# Side-chain choices for a minibinder against a DUF11 protein

The target is a DUF11 domain-containing protein from Streptomycetaceae.

Target sequence: MGSPIPAGNNPFGIAIAPASQQKASLSIAKSRTGKFTRGNKGTYTITVGNTGPGTTDGTTVTVRDTLPRGLTADRISGSGWNCTRSALTCTRRDVLPAGSSYPPITLTVRVSCSAPAHVTNKATVTGGGDTTTHTATAPTTINPDKHCDKHCGKHDHR

Starting minibinder sequence: DDEIDKDDLEGIANYIGQLKANGPMFERNFIRIYKEQNKDSKKGRKIAAVLEAAFREFLKALQ

The two are predicted to dock like this:
């Protein structure tokens, strides 16, 4: 067990450090679940953790998603998260210990028939005493659908 | 289709990059969550196994 090199205000306190000296460092990851096909729905999972060394400080942890052209929000939710679909924002305030992760956020989107073949969805996390905004992306290939392609103008040529 | 394709490999590589950027102590938690979110899909279970293997190698490389 290593002692802190500086002998500051707590020379014996390997187990007790003032909260202001140990900060949370939030982490975020985003993944696509399954295939994305034009005209259908697709799902993203967003996970937030705390790398430490400190706990979150009780201020609001905010996750915000920004959808690319071609995707629109259908539903956003997660256990213990207060989510607002219109703002694509989820919040919570409960303390997240170092090394722990919150339950995931699930974001379901509708994939436009005119969606580009390649899009990137982005989410950020802020708050909880971490002064840095952390970002996760999910590059997503969108598969064609014959029904959508017919409605997107090619049907008229037949 | 239950087989991992090129789009899946791209997603796997991106997710691994995100987890490495967040540090090694969170890979277990995030992979565990990925496994639970995708456990009902044969492809999802295959991808989860690839993620676990990749992080096992990543953790060894940090030694």
């Amino acid at each position: 067990m290593g002692s802190p090199i500086p002998a500051g205000n707590n020379p014996f306190g390997i187990a007790i450090a003032p909260a202001s000296q140990q900060k949370a460092s939030l982490s975020i990851a985003k993944s696509r679940t399954g295939k994305f096909t034009r005209g259908n729905k697709g799902t993203y999972t967003i996970t937030v953790g705390n790398t430490g060394p400190g706990t979150t400080d009780g201020t609001t942890v905010t996750v915000r998603d920004t959808l690319p052209r071609g995707l629109t929000a259908d539903r956003i939710s997660g256990s213990g998260w207060n989510c607002t679909r219109s703002a694509l924002t989820c919040t919570r305030r409960d303390v997240l210990p170092a090394g722990s992760s919150y339950p995931p956020i699930t974001l379901t989107v509708r994939v436009s028939c005119s969606a580009p073949a390649h899009v990137t969805n982005k989410a950020t996390v802020t708050g909880g005493g971490d002064t840095t905004t952390h970002t996760a992306t999910a590059p997503t290939t969108i598969n064609p659908d014959k029904h959508c392609d017919k409605h997107c103008g090619k049907h008229d040529h037949r | 289709d239950d087989e991992i394709d090129k789009d899946d490999l791209e997603g796997i590589a991106n997710y691994i990059g995100q987890l490495k950027a967040n540090g090694p102590m969170f890979e277990r938690n995030f992979i565990r969550i990925y496994k639970e979110q995708n456990k009902d899909s044969k492809k999802g279970r295959k991808i989860a196994a690839v993620l676990e293997a990749a992080f096992r190698e990543f953790l060894k490389a940090l030694q």

All structures and binding effects here come from a computer model's assessment of the interface, and none has been measured.

## Contacts along the first two helices

Does the I33K mutant hold the target more tightly than the starting design, our first baseline? Seemingly not; its predicted grip loosens. Ile33, on the binder's second helix, rests against the target's Pro104, a natural pairing of two nonpolar side chains. The model cannot place the mutant reliably, but a flexible, charged lysine is plausibly a poorer partner for the proline ring.

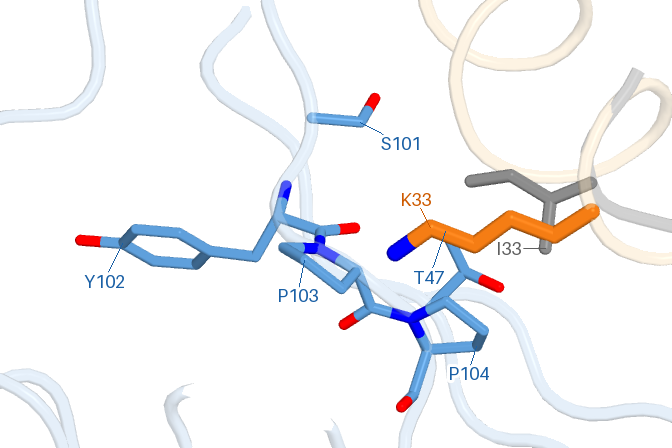
I33K overlaid on the baseline pose near target Tyr102, Pro103 and Pro104, with the old side chain gray, the new one orange and target residues blue. Each close-up shows one of several predicted models, with close polar atoms joined by dashes; some don't hold up in repeat predictions, and the text doesn't count them.

Do D7L and E10Q make the binder stick better? No, together they make predicted binding worse. On the first helix, binder Asp7 forms a backbone hydrogen bond with target Arg32 and also hydrogen-bonds to Thr141, which binder Glu10 only grazes. The mutant's contacts are uncertain. Leucine has no side-chain hydrogen bonding to offer this polar patch, though either mutation could be responsible.

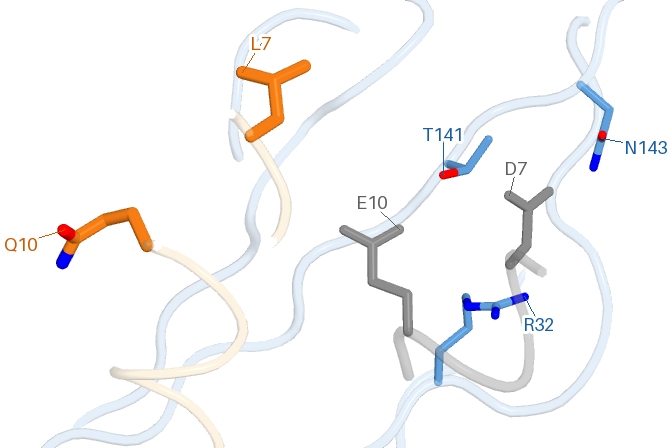
D7L and E10Q overlaid on the baseline pose beside target Arg32, Thr141 and Asn143.

Does binding get worse or better with Q18W and F26L? Worse, the model suggests. Binder Gln18 hydrogen-bonds to the target backbone at Lys30 and Thr137, while binder Phe26 lies across target Gly49, Asn50, Thr51 and Gly99. No dependable pose emerges for the mutant. Tryptophan cannot reproduce glutamine's bonding pattern and leucine lacks a broad, flat ring, so both are reasonable suspects.

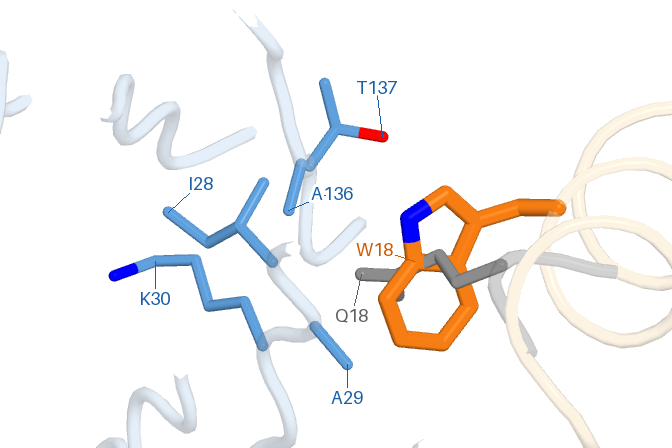
Q18W overlaid on the baseline pose among target Ala29, Lys30, Ala136 and Thr137.

Is F30I affinity-enhancing, affinity-reducing or neutral? It is predicted to enhance affinity, and it becomes the baseline. Binder Phe30 covers target Ala29, Thr47, Val48 and Gly49, whereas the smaller Ile30 keeps only Thr47. Binder Phe26 now reaches target Ala29 and leaves Thr51, so the neighboring ring may have room to settle differently. Farther away, binder Asp7 stops leaning on target Thr141 and binder Asp8 loses its salt bridge to target Arg32, so the contacts do not fully explain the gain.

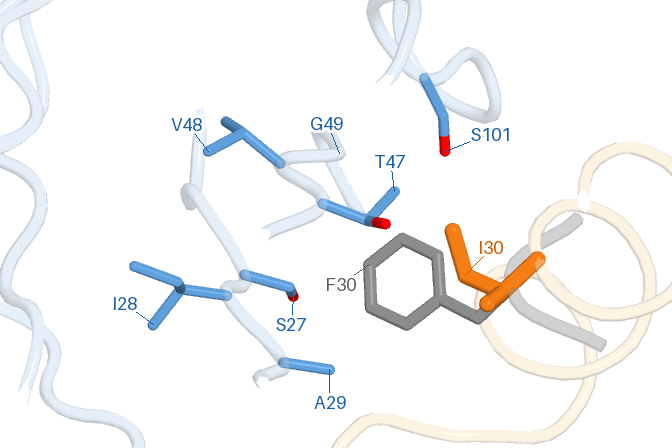
F30I beside target Ala29, Thr47, Val48 and Gly49.

Do D7M and N29K weaken the interaction? Yes, the computed interaction is far weaker. In this baseline, binder Asp7 hydrogen-bonds to target Asn143 as well as making its backbone bond with Arg32, and binder Asn29 bonds to the backbone of target Gly99. The mutant has no trustworthy placement. Disturbing polar contacts at opposite ends of the interface could account for the large drop.

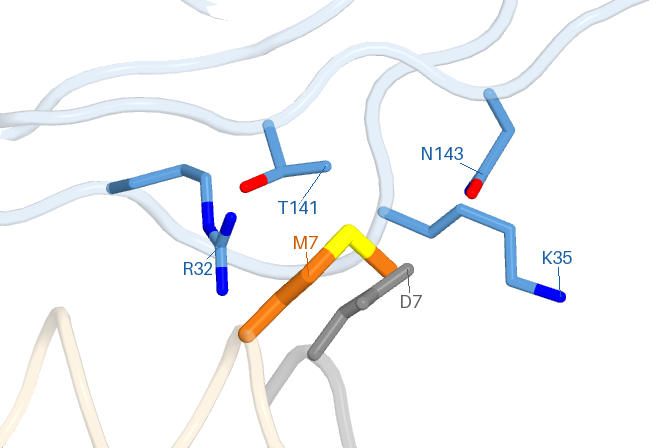
D7M near target Arg32, Lys35, Thr141 and Asn143.

Does the mutant with D7E and M25V hold on more tightly? Apparently not; its modelled grip is looser. Glutamate keeps the charge of binder Asp7 but adds length, which could upset the bond to target Asn143. Binder Met25 lies against target Gly99, and valine is both shorter and less comfortable in a helix. Without a reliable pose, neither explanation can be singled out.

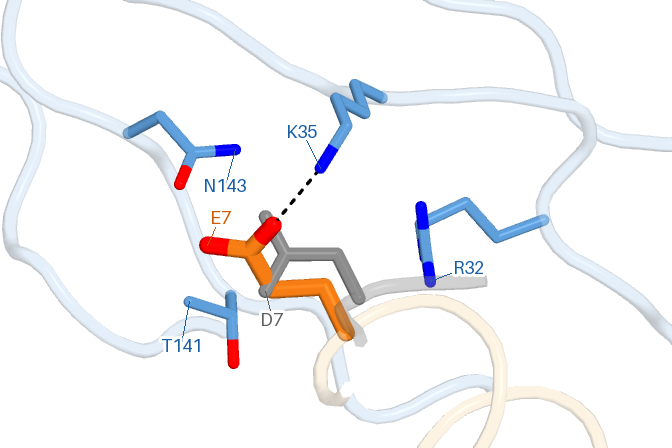
D7E with target Arg32, Lys35, Thr141 and Asn143.

Does N14G help the binder stick? No, predicted binding gets worse. Binder Asn14 hydrogen-bonds to the backbone of target Thr137 and sits against Pro139. Glycine removes that side chain and also tends to destabilize helices. The cost could come from lost contact, a floppier first helix or both, since the mutant's position is unresolved.

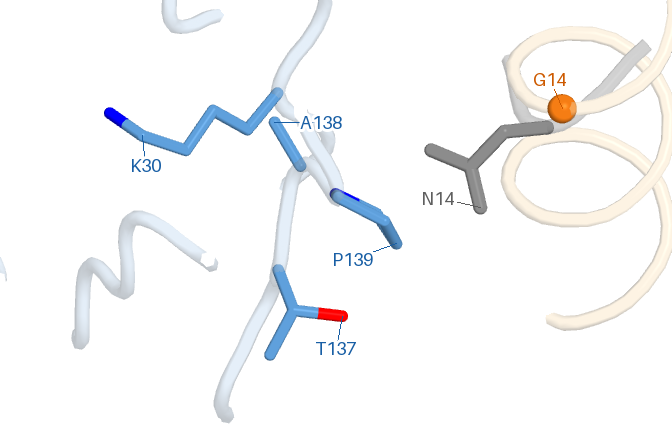
N14G opposite target Thr137, Ala138 and Pro139.

Is binding worse or better with D7H and Q18E? Far worse, according to the prediction. Binder Gln18 touches target Ala29 and Lys30 and bonds to the backbone of Lys30 and Thr137. Glutamate has nearly the same shape, but it trades a hydrogen-bond donor for a charge that is costly to bury. That may be the trouble, although the pose is uncertain and binder His7 could also disrupt the link to target Asn143.

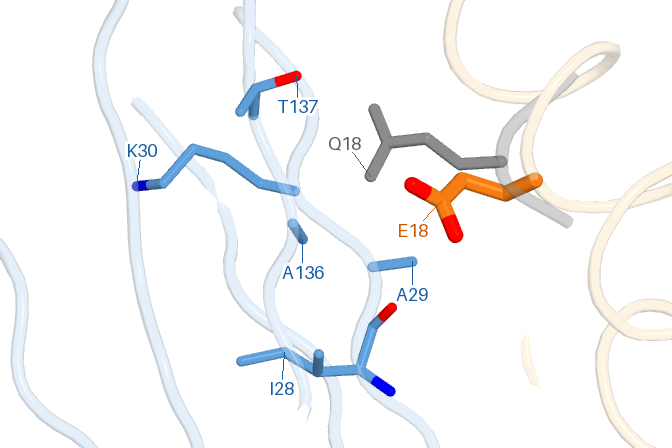
Q18E overlaid on the baseline pose near target Ala29, Lys30 and Thr137.

## Around the target's Arg32 and Lys35

How should we classify E3P with D7E: enhancing, reducing or neutral? The pair reduces predicted affinity. Binder Glu3 sits in the opening loop and has no lasting target contact, so proline might act indirectly by restricting that loop. Glutamate again lengthens binder residue 7 beside target Arg32 and Asn143. The model offers no firm arrangement to distinguish these effects.

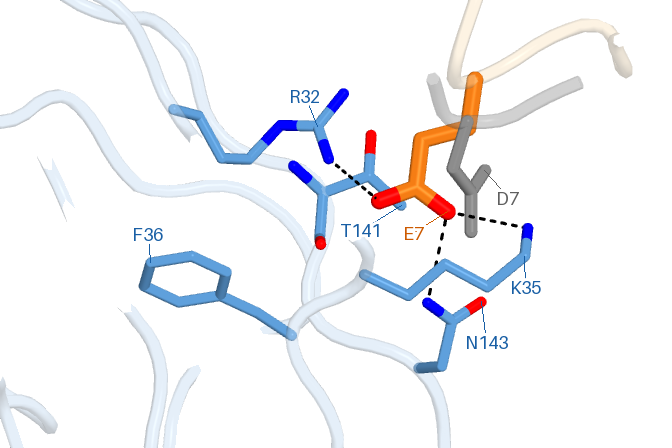
D7E among target Arg32, Lys35, Phe36, Thr141 and Asn143.

Do D5W and G11D weaken the interaction? Yes, they are predicted to. In the baseline, binder Asp5 only brushes target Lys35, and binder Gly11 just reaches target Arg32. Tryptophan removes a negative charge near the lysine, while aspartate adds one near the arginine. That addition looks attractive on paper, but the mutant cannot be placed well enough to show a salt bridge or explain the loss.

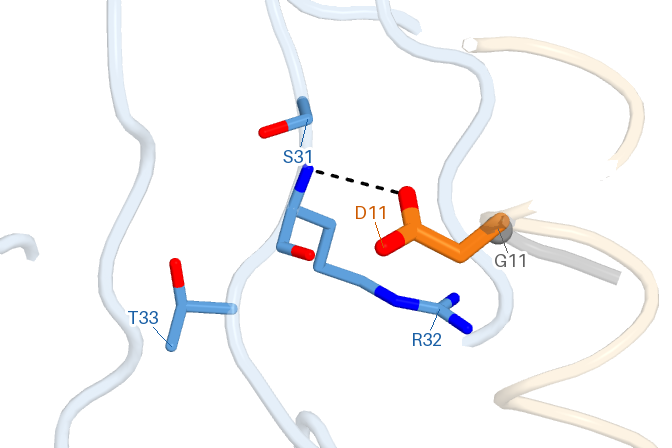
G11D beside target Ser31, Arg32 and Thr33.

Does the mutant with G11M and N38F grip more tightly? Seemingly yes; its predicted hold is far stronger, and both mutations join F30I in the baseline. Binder Met11 lies against target Arg32, which glycine hardly reached. On the second helix, binder Phe38 meets target Thr33, whereas Asn38 had no steady partner. Arginine's carbon chain and threonine's methyl group both offer nonpolar surface, which these larger side chains probably exploit.

Nearby, binder Asp5 and Asp8 gain salt bridges to target Lys35 and Arg32, respectively, and binder Asp7 settles back against target Thr141. Hydrogen bonds from binder Asp7 to target Asn143 and from binder Asn22 to target Ser27 are lost. The improvement belongs to the pair, as neither mutation appears alone.

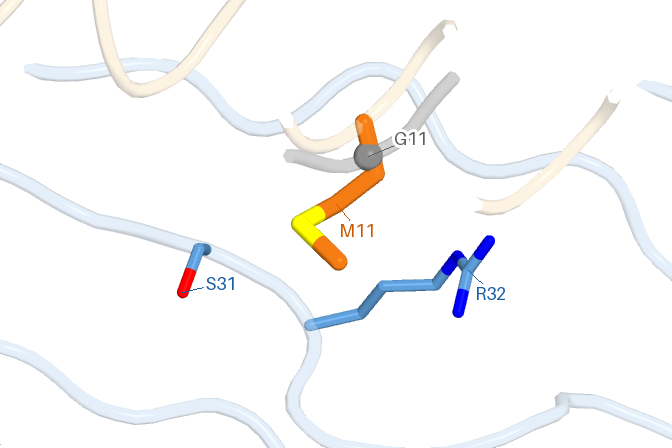
G11M next to target Ser31 and Arg32.

Do D7S and L19V make this binder stick better? No, computed binding is far worse. Binder Ser7 keeps the backbone bond with target Arg32 and adds another hydrogen bond to it, but gives up aspartate's charge and its contact with target Thr141. Binder Asp8 also loses a salt bridge to target Lys35. Binder Val19, like the leucine before it, only skims target Ala29.

New contacts do appear, including binder Gln18 with target Ala136 and binder Phe26 with target Thr47. Weaker charge attraction or valine's poorer fit in a helix may outweigh them, but the size of the drop is not obvious from the contacts.

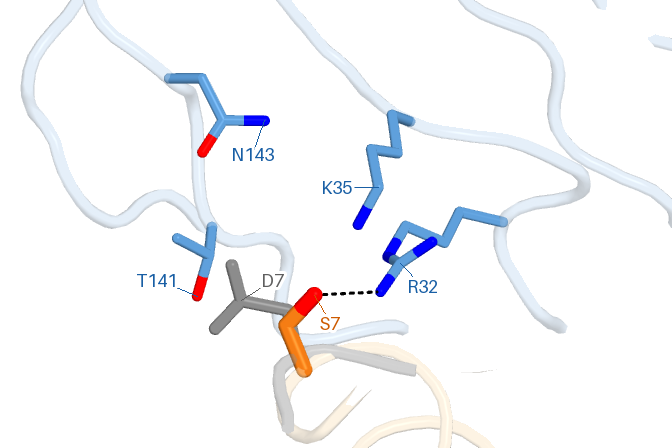
D7S near target Arg32, Lys35, Thr141 and Asn143.

## The central strands and their edges

Does binding get worse or better with Y15L and I30F? Better, the model predicts, and this mutant becomes the baseline. Binder Tyr15 spans target Ala29, Lys30 and Ser31, while Leu15 keeps only Ser31. The restored binder Phe30 reaches target Ala29 as well as Thr47. Binder Phe26 gains contact with target Thr47 and Val48, and binder Asn22 bonds to the backbone of target Ile28.

This reverses F30I, which helped when Tyr15 was present. One reading is that binder positions 15 and 30 share space over target Ala29, where one aromatic ring fits better than two. The background has also changed, so that remains an inference.

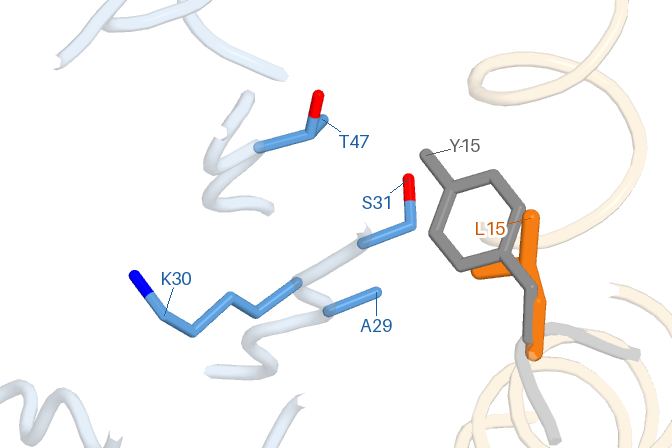
Y15L facing target Ala29, Lys30, Ser31 and Thr47.

Is D7E on its own enhancing, reducing or neutral? It is about neutral for predicted affinity, so the baseline keeps Asp7. Binder Glu7 retains the backbone bond with target Arg32 and the contact with Thr141. It also lies against target Arg32 and Lys35, forms a salt bridge with Arg32 and hydrogen-bonds to Asn143. The cost of ordering and dehydrating a longer side chain may cancel those gains. The earlier losses involving D7E could therefore reflect its partner mutations or a less forgiving baseline.

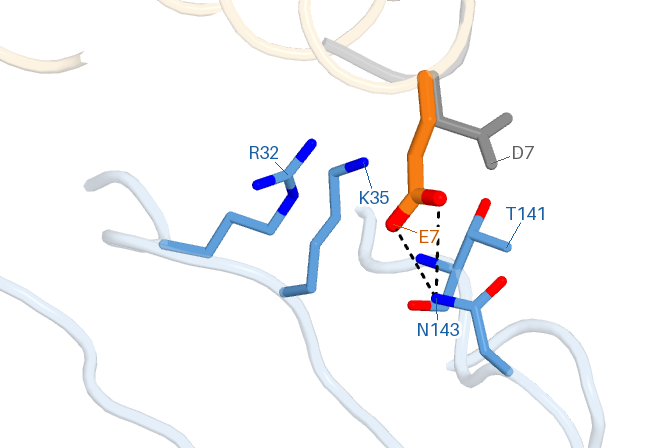
D7E alongside target Arg32, Lys35, Thr141 and Asn143.

Do D7N and M25L weaken the interaction? No, the modelled interaction is essentially unaffected, and the baseline stays. Binder Asn7 preserves aspartate's contacts with target Arg32 and Thr141, while binder Leu25 touches target Gly99 more lightly than methionine does. The salt bridge from binder Asp8 to target Lys35 disappears. That bridge and the charge at position 7 both seem dispensable here, so their loss alone is unlikely to explain the result for D7S with L19V.

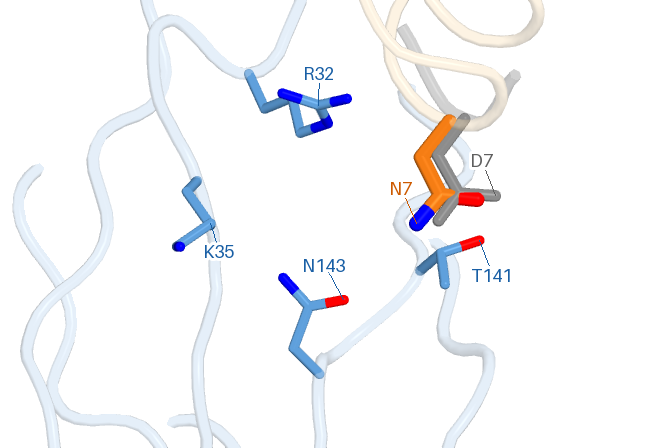
D7N beside target Arg32, Lys35, Thr141 and Asn143.

Does the I33M mutant hold on more tightly? Seemingly not; its predicted grip stays similar, and binder Ile33 remains. Methionine exchanges firm contact with target Pro104 for glancing contacts with Thr47 and the stretch from Ser101 to Pro104. Binder Asn22 gains a backbone hydrogen bond with target Thr51, and binder Asn29 a hydrogen bond to target Ser101, without a net benefit. Taken with I33K, this suggests that position 33 tolerates a change of shape better than a positive charge, though the baselines differ.

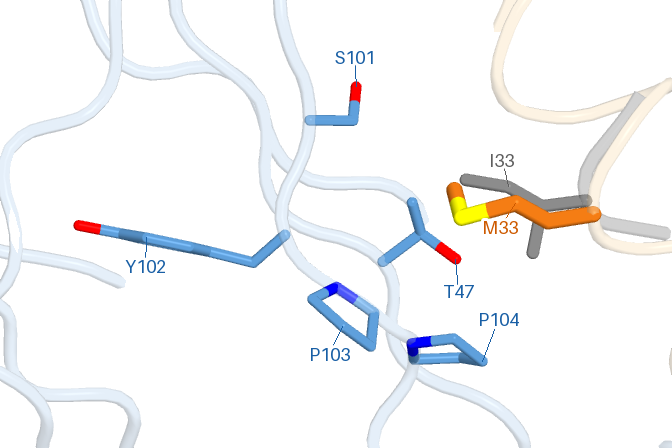
I33M near target Thr47, Ser101, Tyr102, Pro103 and Pro104.

## The interface as a whole

The best design overall carries G11M, Y15L and N38F, with position 30 back at its original phenylalanine. It is predicted to bind far better than the start, and the model is confident in its interface.

Final sequence: DDEIDKDDLEMIANLIGQLKANGPMFERNFIRIYKEQFKDSKKGRKIAAVLEAAFREFLKALQ

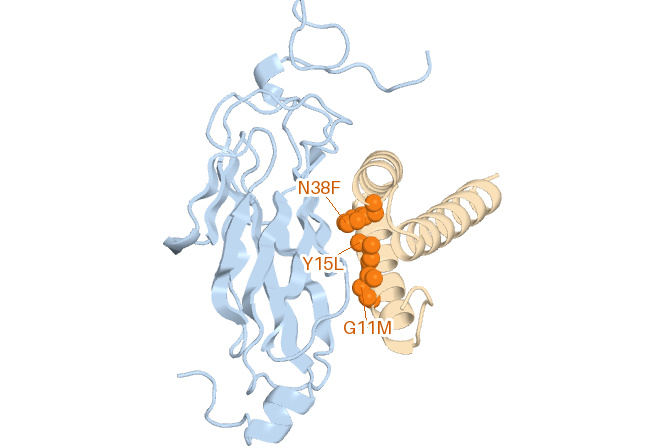
The final complex, with the target pale blue, the binder pale orange and the side chains changed by G11M, Y15L and N38F as orange spheres.

The predictions favor a binder that lays nonpolar side chains along the target's strands and adjoining loops. Binder Phe26 and Phe30 cover the area around target Ala29 and Thr47, with the smaller Leu15 beside them on target Ser31. Isoleucine or methionine at binder position 33 suits target Pro104. The largest predicted gain comes from binder Met11 and Phe38 together, which extend that coverage to target Arg32 and Thr33.

The predictions also favor keeping amides where the target exposes its backbone: binder Gln18 for target Lys30 and Thr137, Asn22 for target Ile28, and Asn29 for target Gly99. Binder Asn14 is worth keeping against target Pro139, and binder Asp5 and Asp8 complement the positive patch at target Arg32 and Lys35. In the final background, binder position 7 accepts aspartate, glutamate or asparagine, all polar and able to reach target Thr141.

The clearest things to avoid in the binder are lysine at 33 and glycine at 14, each of which lowers predicted binding alone. Replacing Gln18, or putting leucine, methionine, histidine or serine at 7, also looks unfavorable, though that evidence comes only from paired mutations.